The target is a GSKIP domain-containing protein from Symbiodiniaceae.

Target sequence: MLEPRPLAEDLYHYKEHYQDMFHELEIIRAVPGEPTAHFRLVSRLPSRRTVEVLLSESAFHVQKDSQEESTLRDAKFESFEQLLSSLDGAEVFGTRLCDLVSQRLREDAGDAKSEADDADL

Starting binder: MSKMAEELKRIRRMAKKAKSEGELRKVFDLFYLFLMYILIDDKVFREAIREMDPEELEKFLKGIKELNKELMKKERRLRRESRRRRRRRRRRR

Predicted complex (target, then binder):
């Protein structure tokens, strides 16, 4: 039995784990089982650019962009990372993502060490 | 060598082989998906930790930051080469 894509869970995951990559992520609509979800994303300073995005199993589709001369309106991205990279610029996005991965792997290395210590008990 | 270090080496080789902005963009996409996969996929993440000691982990973390910088540098270089190539074709006409 095939289950639908958990778009709502994906949005909550992005909101929780990627907080450093944006100023705000507001979930407009994320209903489990629905084929789409809808959210607003605000970039960090200095731009505070705001986009509204329709998420489906196939794309992050930018519906609205606060910039009047938008190059992102109606653009489709395959991943949240591509969306963020386009919104912030590749250099800023790439640096932040590498830092997040570094932080997460160091934290989990510490947790794995603690788990090993528990096994000794 | 850990599976994560092997995959990073594979992506680096693809970056070296890329000859156009389009080919390099595919490498960017793969690299960022790889990092995101690490970040959100608990299974791969747990396996990576079990395979690495602290020295291997730091080497890996340095490697991803270096590859990111290398990709950015190569993108700028390929963009300049593409512009120079278009100029030379115009002058020949």

Every structure and every effect on binding described here is computed, not measured.

The starting binder is our first template, the best design so far, and round 1 changes it with F60L. In the binder's fourth helix, F60 rests against target L105. The change is computed to be neutral, so the template stays. The smaller leucine only grazes L105, which suggests that a full aromatic contact is dispensable here.

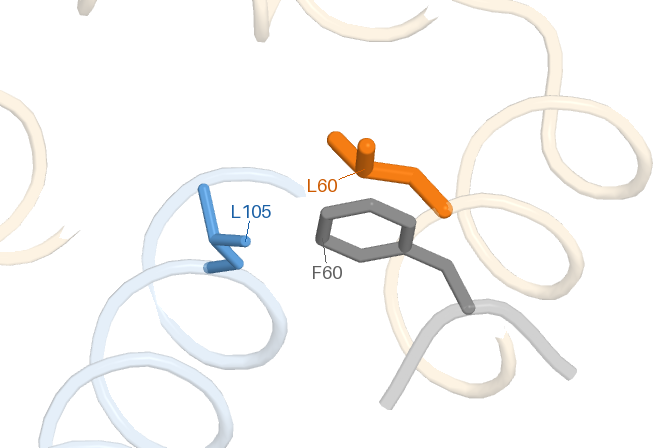
F60L beside target L105, with the old side chain in gray, the new one in orange and the target in blue. Only one of the repeated predictions is pictured each time, with dashes for its possible hydrogen bonds; the text follows the consensus of the predictions, so the two can differ.

Round 2 combines L35W in the binder's second helix with D42Q in its third. L35 touches target L97, while D42 has no consistent partner. The pair is computed to be strongly unfavorable and is dropped. The binder can no longer be placed reliably on the target, so there are no new contacts to read. Tryptophan may be too bulky for this spot, but losing the aspartate could also matter.

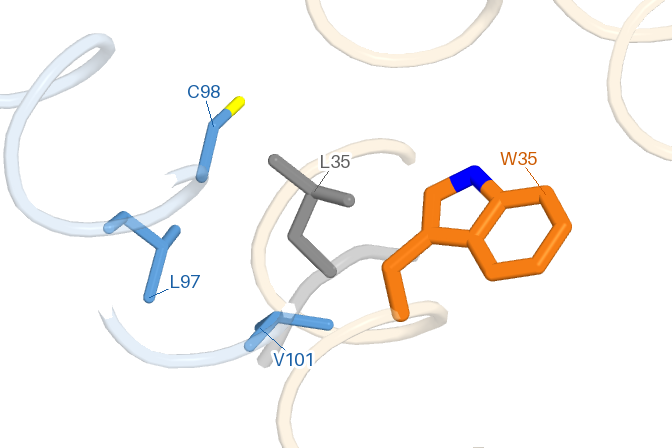
L35W with target L97, C98 and V101.

Round 3 tries L35M alone, replacing the same leucine next to target L97. This time the computed effect is neutral, and leucine stays. Methionine reaches target C98 and V101 as well as L97. A flexible nonpolar chain seems to fit, though touching more residues brings no clear benefit.

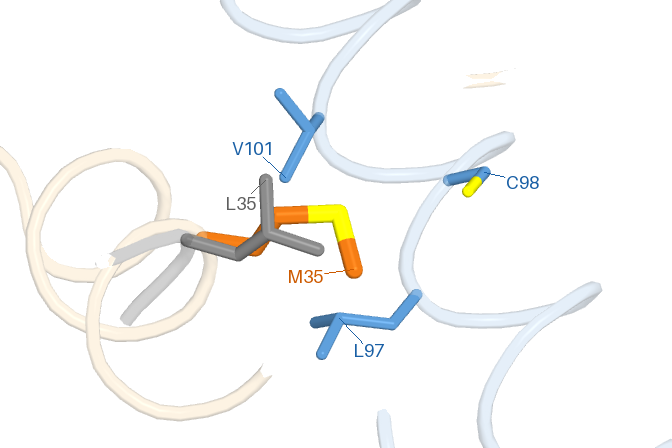
L35M among target L97, C98 and V101.

In round 4, I38M comes with K65E. Binder I38, on the second helix, contacts target V101 and L105, and K65, on the fourth, forms a salt bridge with target D99. Together they are computed to make little difference, and neither is kept. M38 holds on to V101 only, and E65 has no stable contact. Apparently the design can manage without that salt bridge.

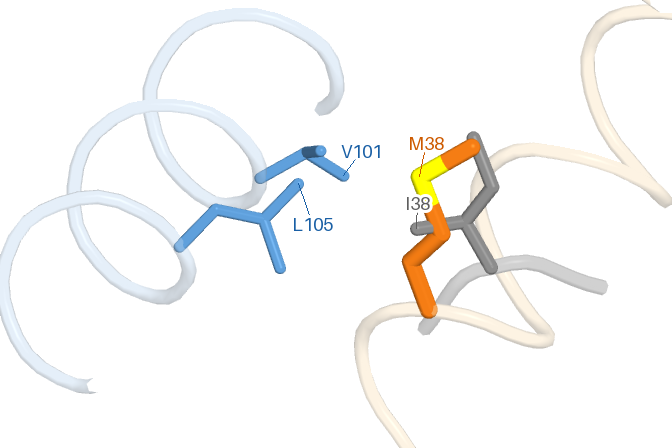
I38M next to target V101 and L105.

Round 5 makes two changes in the fourth helix, F60N and M72E. F60 lies against target L105, and M72 against target A90 and E91. The result is computed to be neutral, leaving the template as it is. N60 lets go of the target, and E72 sits close to the like-charged E91. New contacts from binder M4 to target L105 and binder Y32 to target E81 may offset these apparent costs.

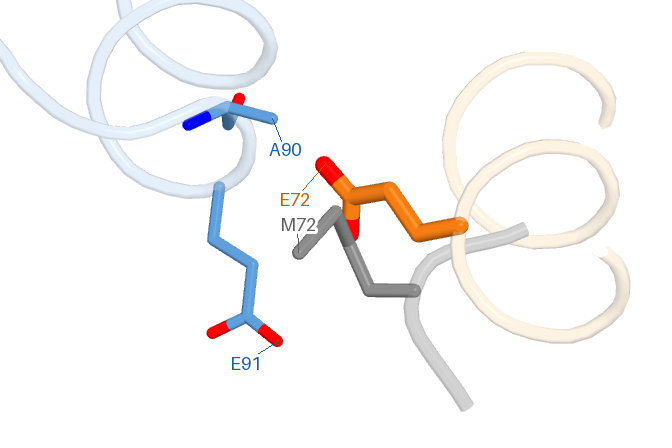
M72E near target A90 and E91.

Round 6 tests L61H, at a fourth-helix leucine that touches target S102, L105 and R106. It is computed to be neither favorable nor unfavorable and is set aside. Histidine hydrogen-bonds to S102 and still meets L105, but its contact with R106 goes, as does the salt bridge from binder E58 to that arginine. The gains and losses plausibly cancel.

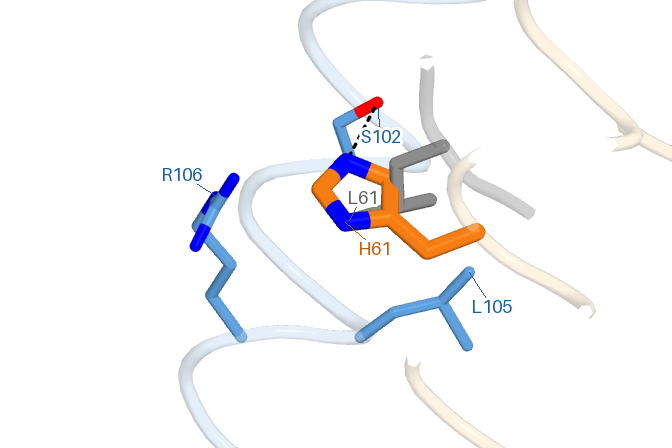
L61H with target S102, L105 and R106.

Round 7 pairs L57D with K65S, replacing a fourth-helix leucine that touches target L105 and the lysine that bridges to target D99. The computed outcome is level with the template, which stays. Neither new side chain engages the target consistently, so both original contacts look peripheral.

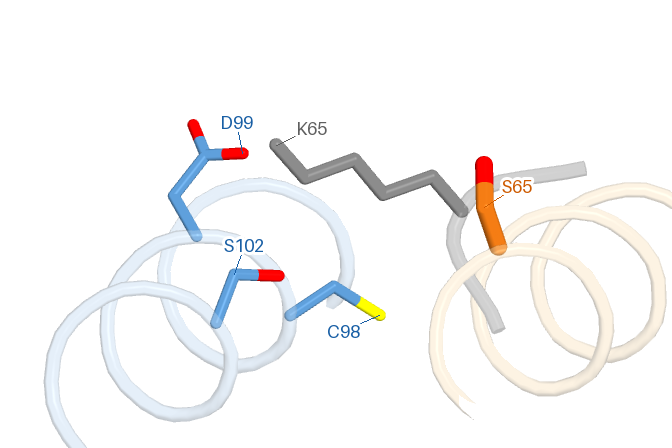
K65S opposite target C98, D99 and S102.

Round 8 turns to the second helix with I40M, where isoleucine only brushes target Y18. The change is computed to be neutral and is not kept. Methionine settles against target H13 and Y18, but the cost of ordering its flexible chain may use up what those contacts offer.

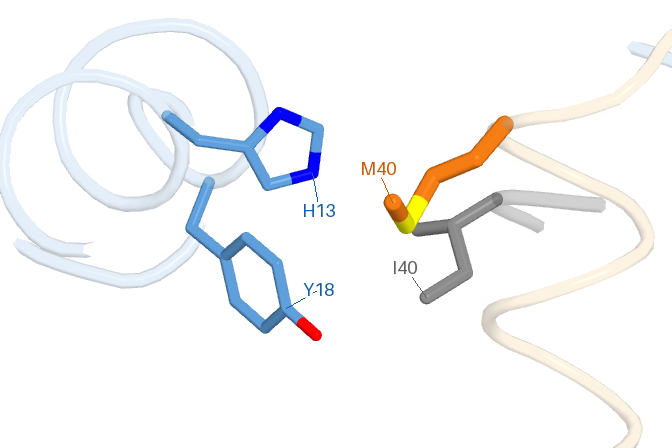
I40M beside target H13 and Y18.

In round 9, L57D returns with K65Q, again replacing the binder's contacts from these positions to target L105 and D99. No real change is computed, and the template holds. D57 skims target A109, while Q65 hydrogen-bonds to target S102. Position 65 appears to accept quite different polar side chains.

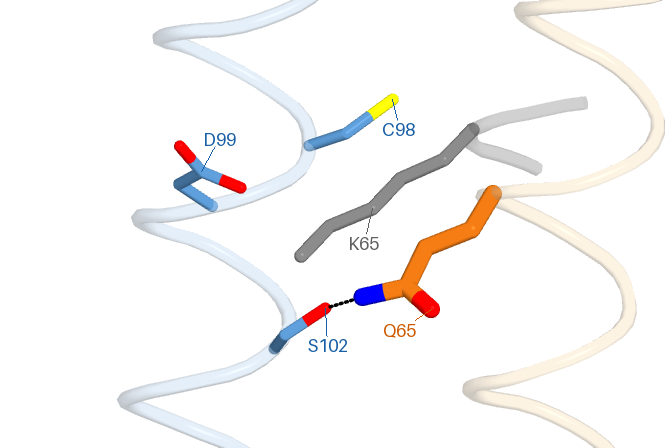
K65Q opposite target C98, D99 and S102.

Round 10 makes the change L39A. This second-helix leucine touches target Y18, L100 and V101, and its backbone hydrogen-bonds to target R104. The swap is computed to be neutral, so it is not carried forward. Alanine retains L100 and the backbone bond, which needs no particular side chain. Leucine's extra bulk seems to have been adding little.

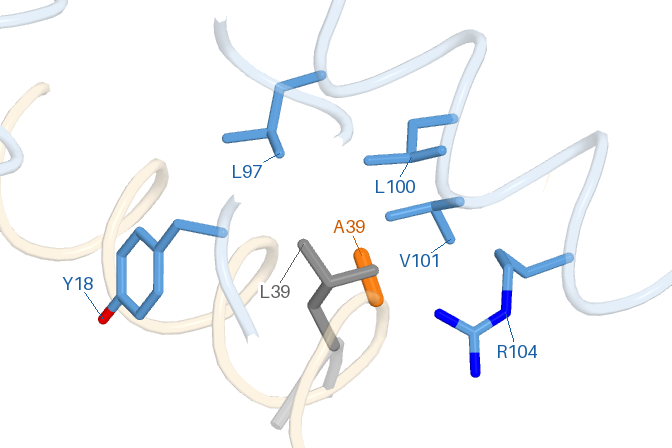
L39A amid target Y18, L97, L100, V101 and R104.

Round 11 changes two neighbors, L39Y and I40F. In the template, L39 meets target Y18, L100 and V101, and I40 makes only glancing contact with Y18. The pair is computed to be favorable and becomes the new template. Y39 lies against target D20, L100, V101 and R104, keeping the backbone bond, while F40 covers target Y18 and M21. The rings probably fill the space between two target helices more completely, although neither can be credited separately.

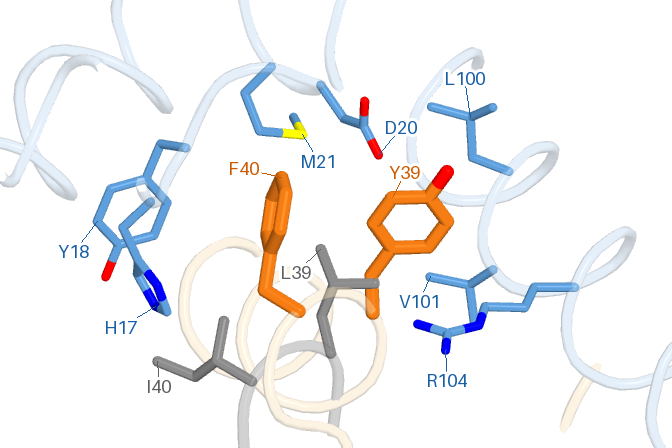
L39Y and I40F with target H17, Y18, D20, M21, L100, V101 and R104.

Round 12 applies Y32F and P54R to this template. Y32, on the second helix, contacts target S85, F93, G94 and L97, whereas P54, on the fourth, has no regular partner. The computed effect is favorable, and both changes are kept. F32 sits against target S85, A90, F93 and G94, R54 finds no lasting contact, and binder K65 loses its salt bridge. This largely nonpolar patch may prefer a ring without a hydroxyl, but this round alone cannot separate the two changes.

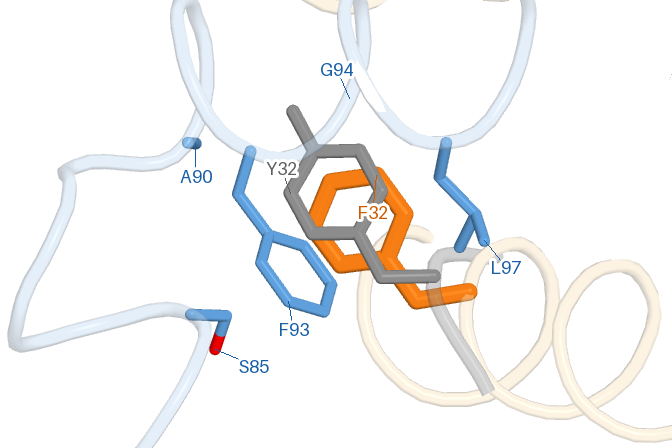
Y32F against target S85, A90, F93, G94 and L97.

Round 13 introduces N68H, at a fourth-helix asparagine touching target G94 and C98. This single change is computed to be favorable, and it joins the template. Histidine hydrogen-bonds to the backbone of target A90 and leans on E91 and G94, and the bridge from binder K65 to target D99 reappears. Because glycine has no side chain, G94 likely leaves room for a flat, polar ring to approach the target's backbone.

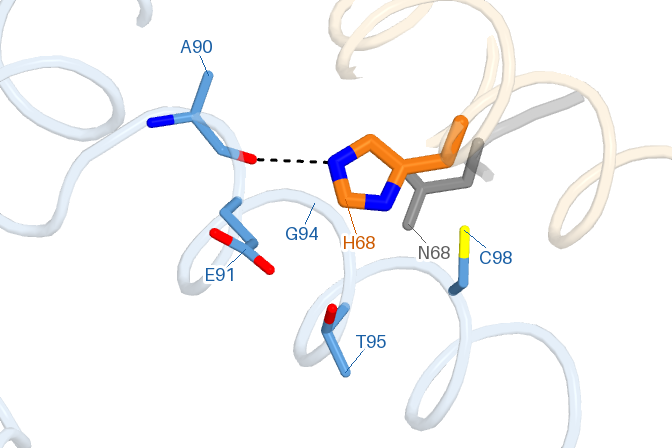
N68H with target A90, E91, G94, T95 and C98.

Round 14 combines L35F and L57Y. Binder L35 now touches target L97 and V101, and L57 touches target L105. The combination is computed to be unfavorable, so both leucines remain. F35 keeps the same partners, while Y57 contacts target L105, A109 and K113 and hydrogen-bonds to the L105 backbone. However, binder I64 loses target V101, and binder E58 loses its bridge to target R106. Crowding at position 35 would fit the tryptophan and methionine results, though neither aromatic was tested alone.

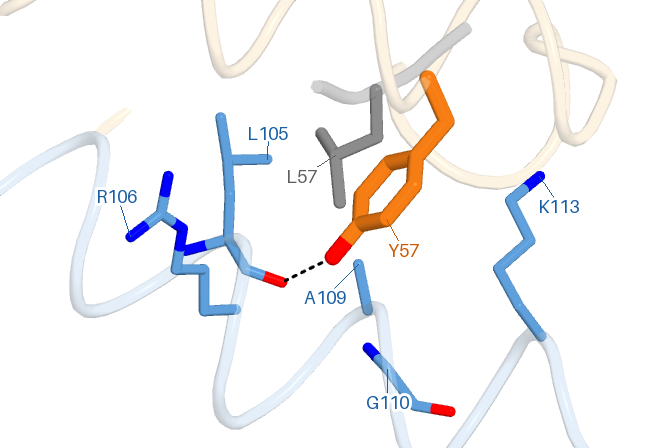
L57Y near target L105, R106, A109, G110 and K113.

Round 15 brings in two acids, F28D and R54E. F28, in the second helix, rests on target A90, and R54 just reaches target G110. They are computed to be neutral together, and the template is unchanged. D28 grazes A90 and E54 grazes target K113, while binder H68 shifts its hydrogen bonding from target A90 to E91 and T95. Both changed positions seem to lie on a tolerant rim.

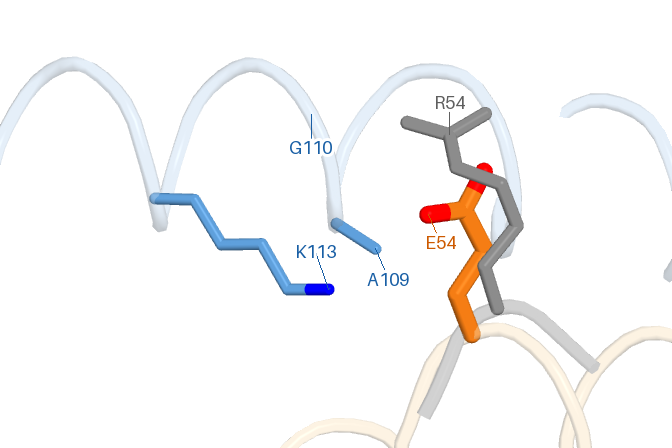
R54E near target A109, G110 and K113.

Round 16 tries I64L with K65L in the fourth helix. I64 contacts target C98 and V101, and K65 pairs with target D99 while lying near the positive R106. The computed result is a tie, and neither change is adopted. L64 draws back from its partners, and L65 trades the salt bridge for contact with C98. That contact, and relief of the repulsion from R106, may balance the losses.

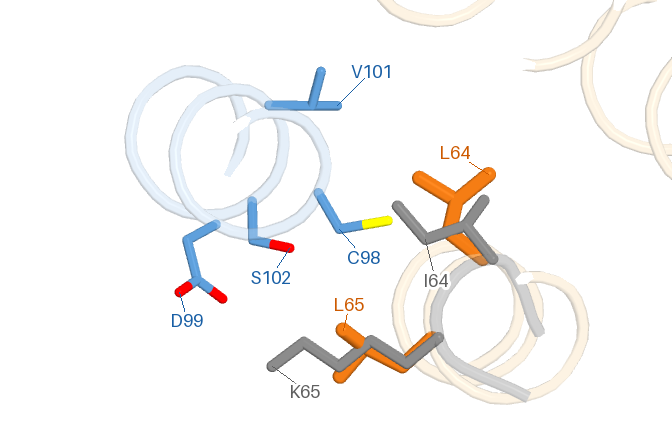
I64L and K65L with target C98, D99, V101 and S102.

Round 17 makes the single change F32Y, where the template's phenylalanine touches target S85, A90, F93, G94 and L97. Restoring the hydroxyl is computed to be unfavorable, so F32 stays. Tyrosine gains a hydrogen bond to the A90 backbone but no longer nestles against A90 and G94, and the bond probably fails to repay the cost of burying a polar group. Since binder R54 is held constant, this supports Y32F as a source of the gain in round 12.

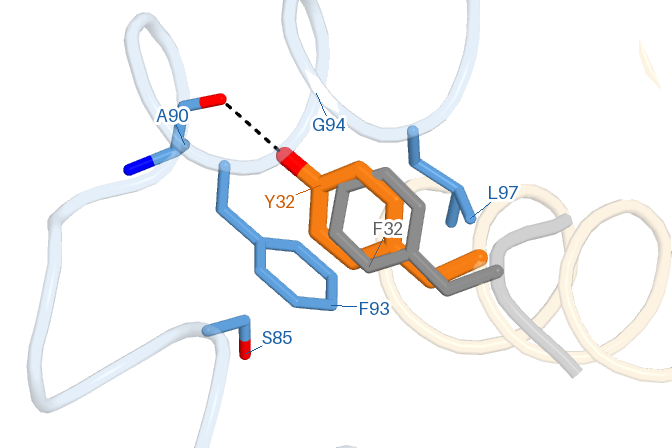
F32Y against target S85, A90, F93, G94 and L97.

Round 18 moves to the third helix with F45H. The phenylalanine lies against target R104, L105 and D108. Its replacement is computed to have little effect and is not retained. Histidine hydrogen-bonds to R104 and D108 and still touches L105, apparently an even trade of nonpolar contact for polar bonds at a charged edge.

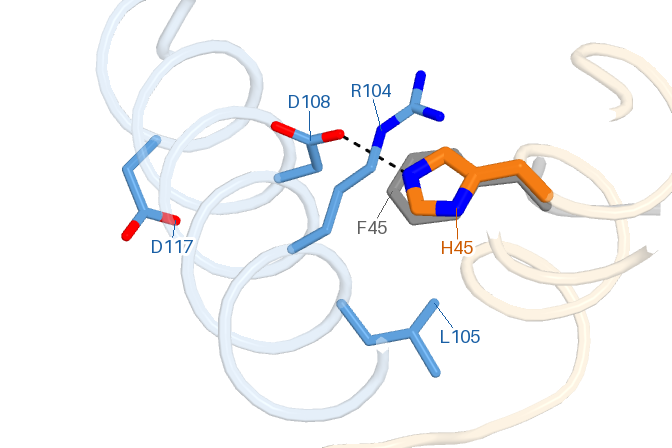
F45H with target R104, L105, D108 and D117.

Round 19 pairs F31V, in the second helix, with R54E. F31 has only a light contact with target C98, as R54 does with target G110. The pair is computed to be neutral, and the template stands. V31 has no consistent partner and E54 merely brushes target K113, so neither position seems to contribute much.

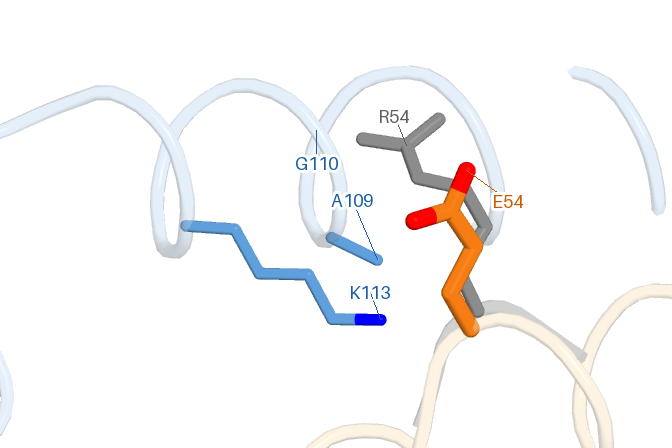
R54E alongside target A109, G110 and K113.

The best design overall is the template from round 13, which carries Y32F, L39Y, I40F, P54R and N68H. It is computed to be far more favorable than the starting binder, and its interface is predicted with confidence.

Final binder: MSKMAEELKRIRRMAKKAKSEGELRKVFDLFFLFLMYIYFDDKVFREAIREMDREELEKFLKGIKELHKELMKKERRLRRESRRRRRRRRRRR

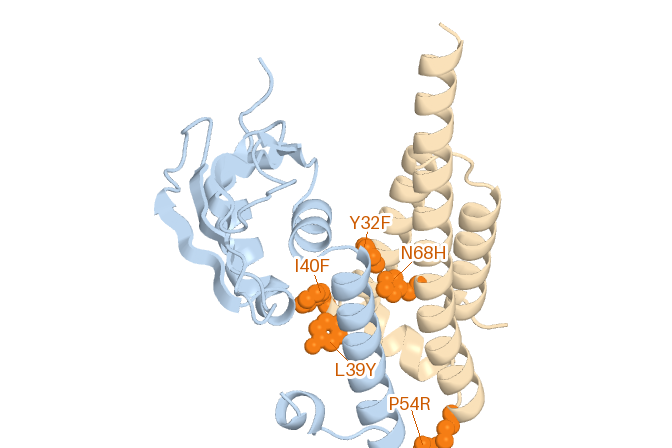
The final complex, with the target in pale blue, the binder in pale orange and the side chains that differ from the start as orange spheres.

For this target, the predictions favor a binder that covers the helix running from target A90 to L105 with mostly nonpolar side chains and puts rings in a few particular places. Binder position 32 does better with phenylalanine than tyrosine against target F93 and G94. Tyrosine and phenylalanine at binder 39 and 40, supported as a pair, span from target Y18, D20 and M21 to L100 and R104. Histidine at binder 68 offers a flat ring over target G94 and a hydrogen bond to the nearby backbone. Binder 35 suits leucine or methionine against target L97 and V101.

The predictions argue against a hydroxyl on the ring at binder 32 and, less certainly, against aromatic bulk at 35, whose effect is entangled with D42Q and L57Y. Binder positions 45, 54, 60, 61 and 65 tolerate the substitutions tried, and adding a hydrogen bond or a contact at these edges is not enough to improve predicted binding.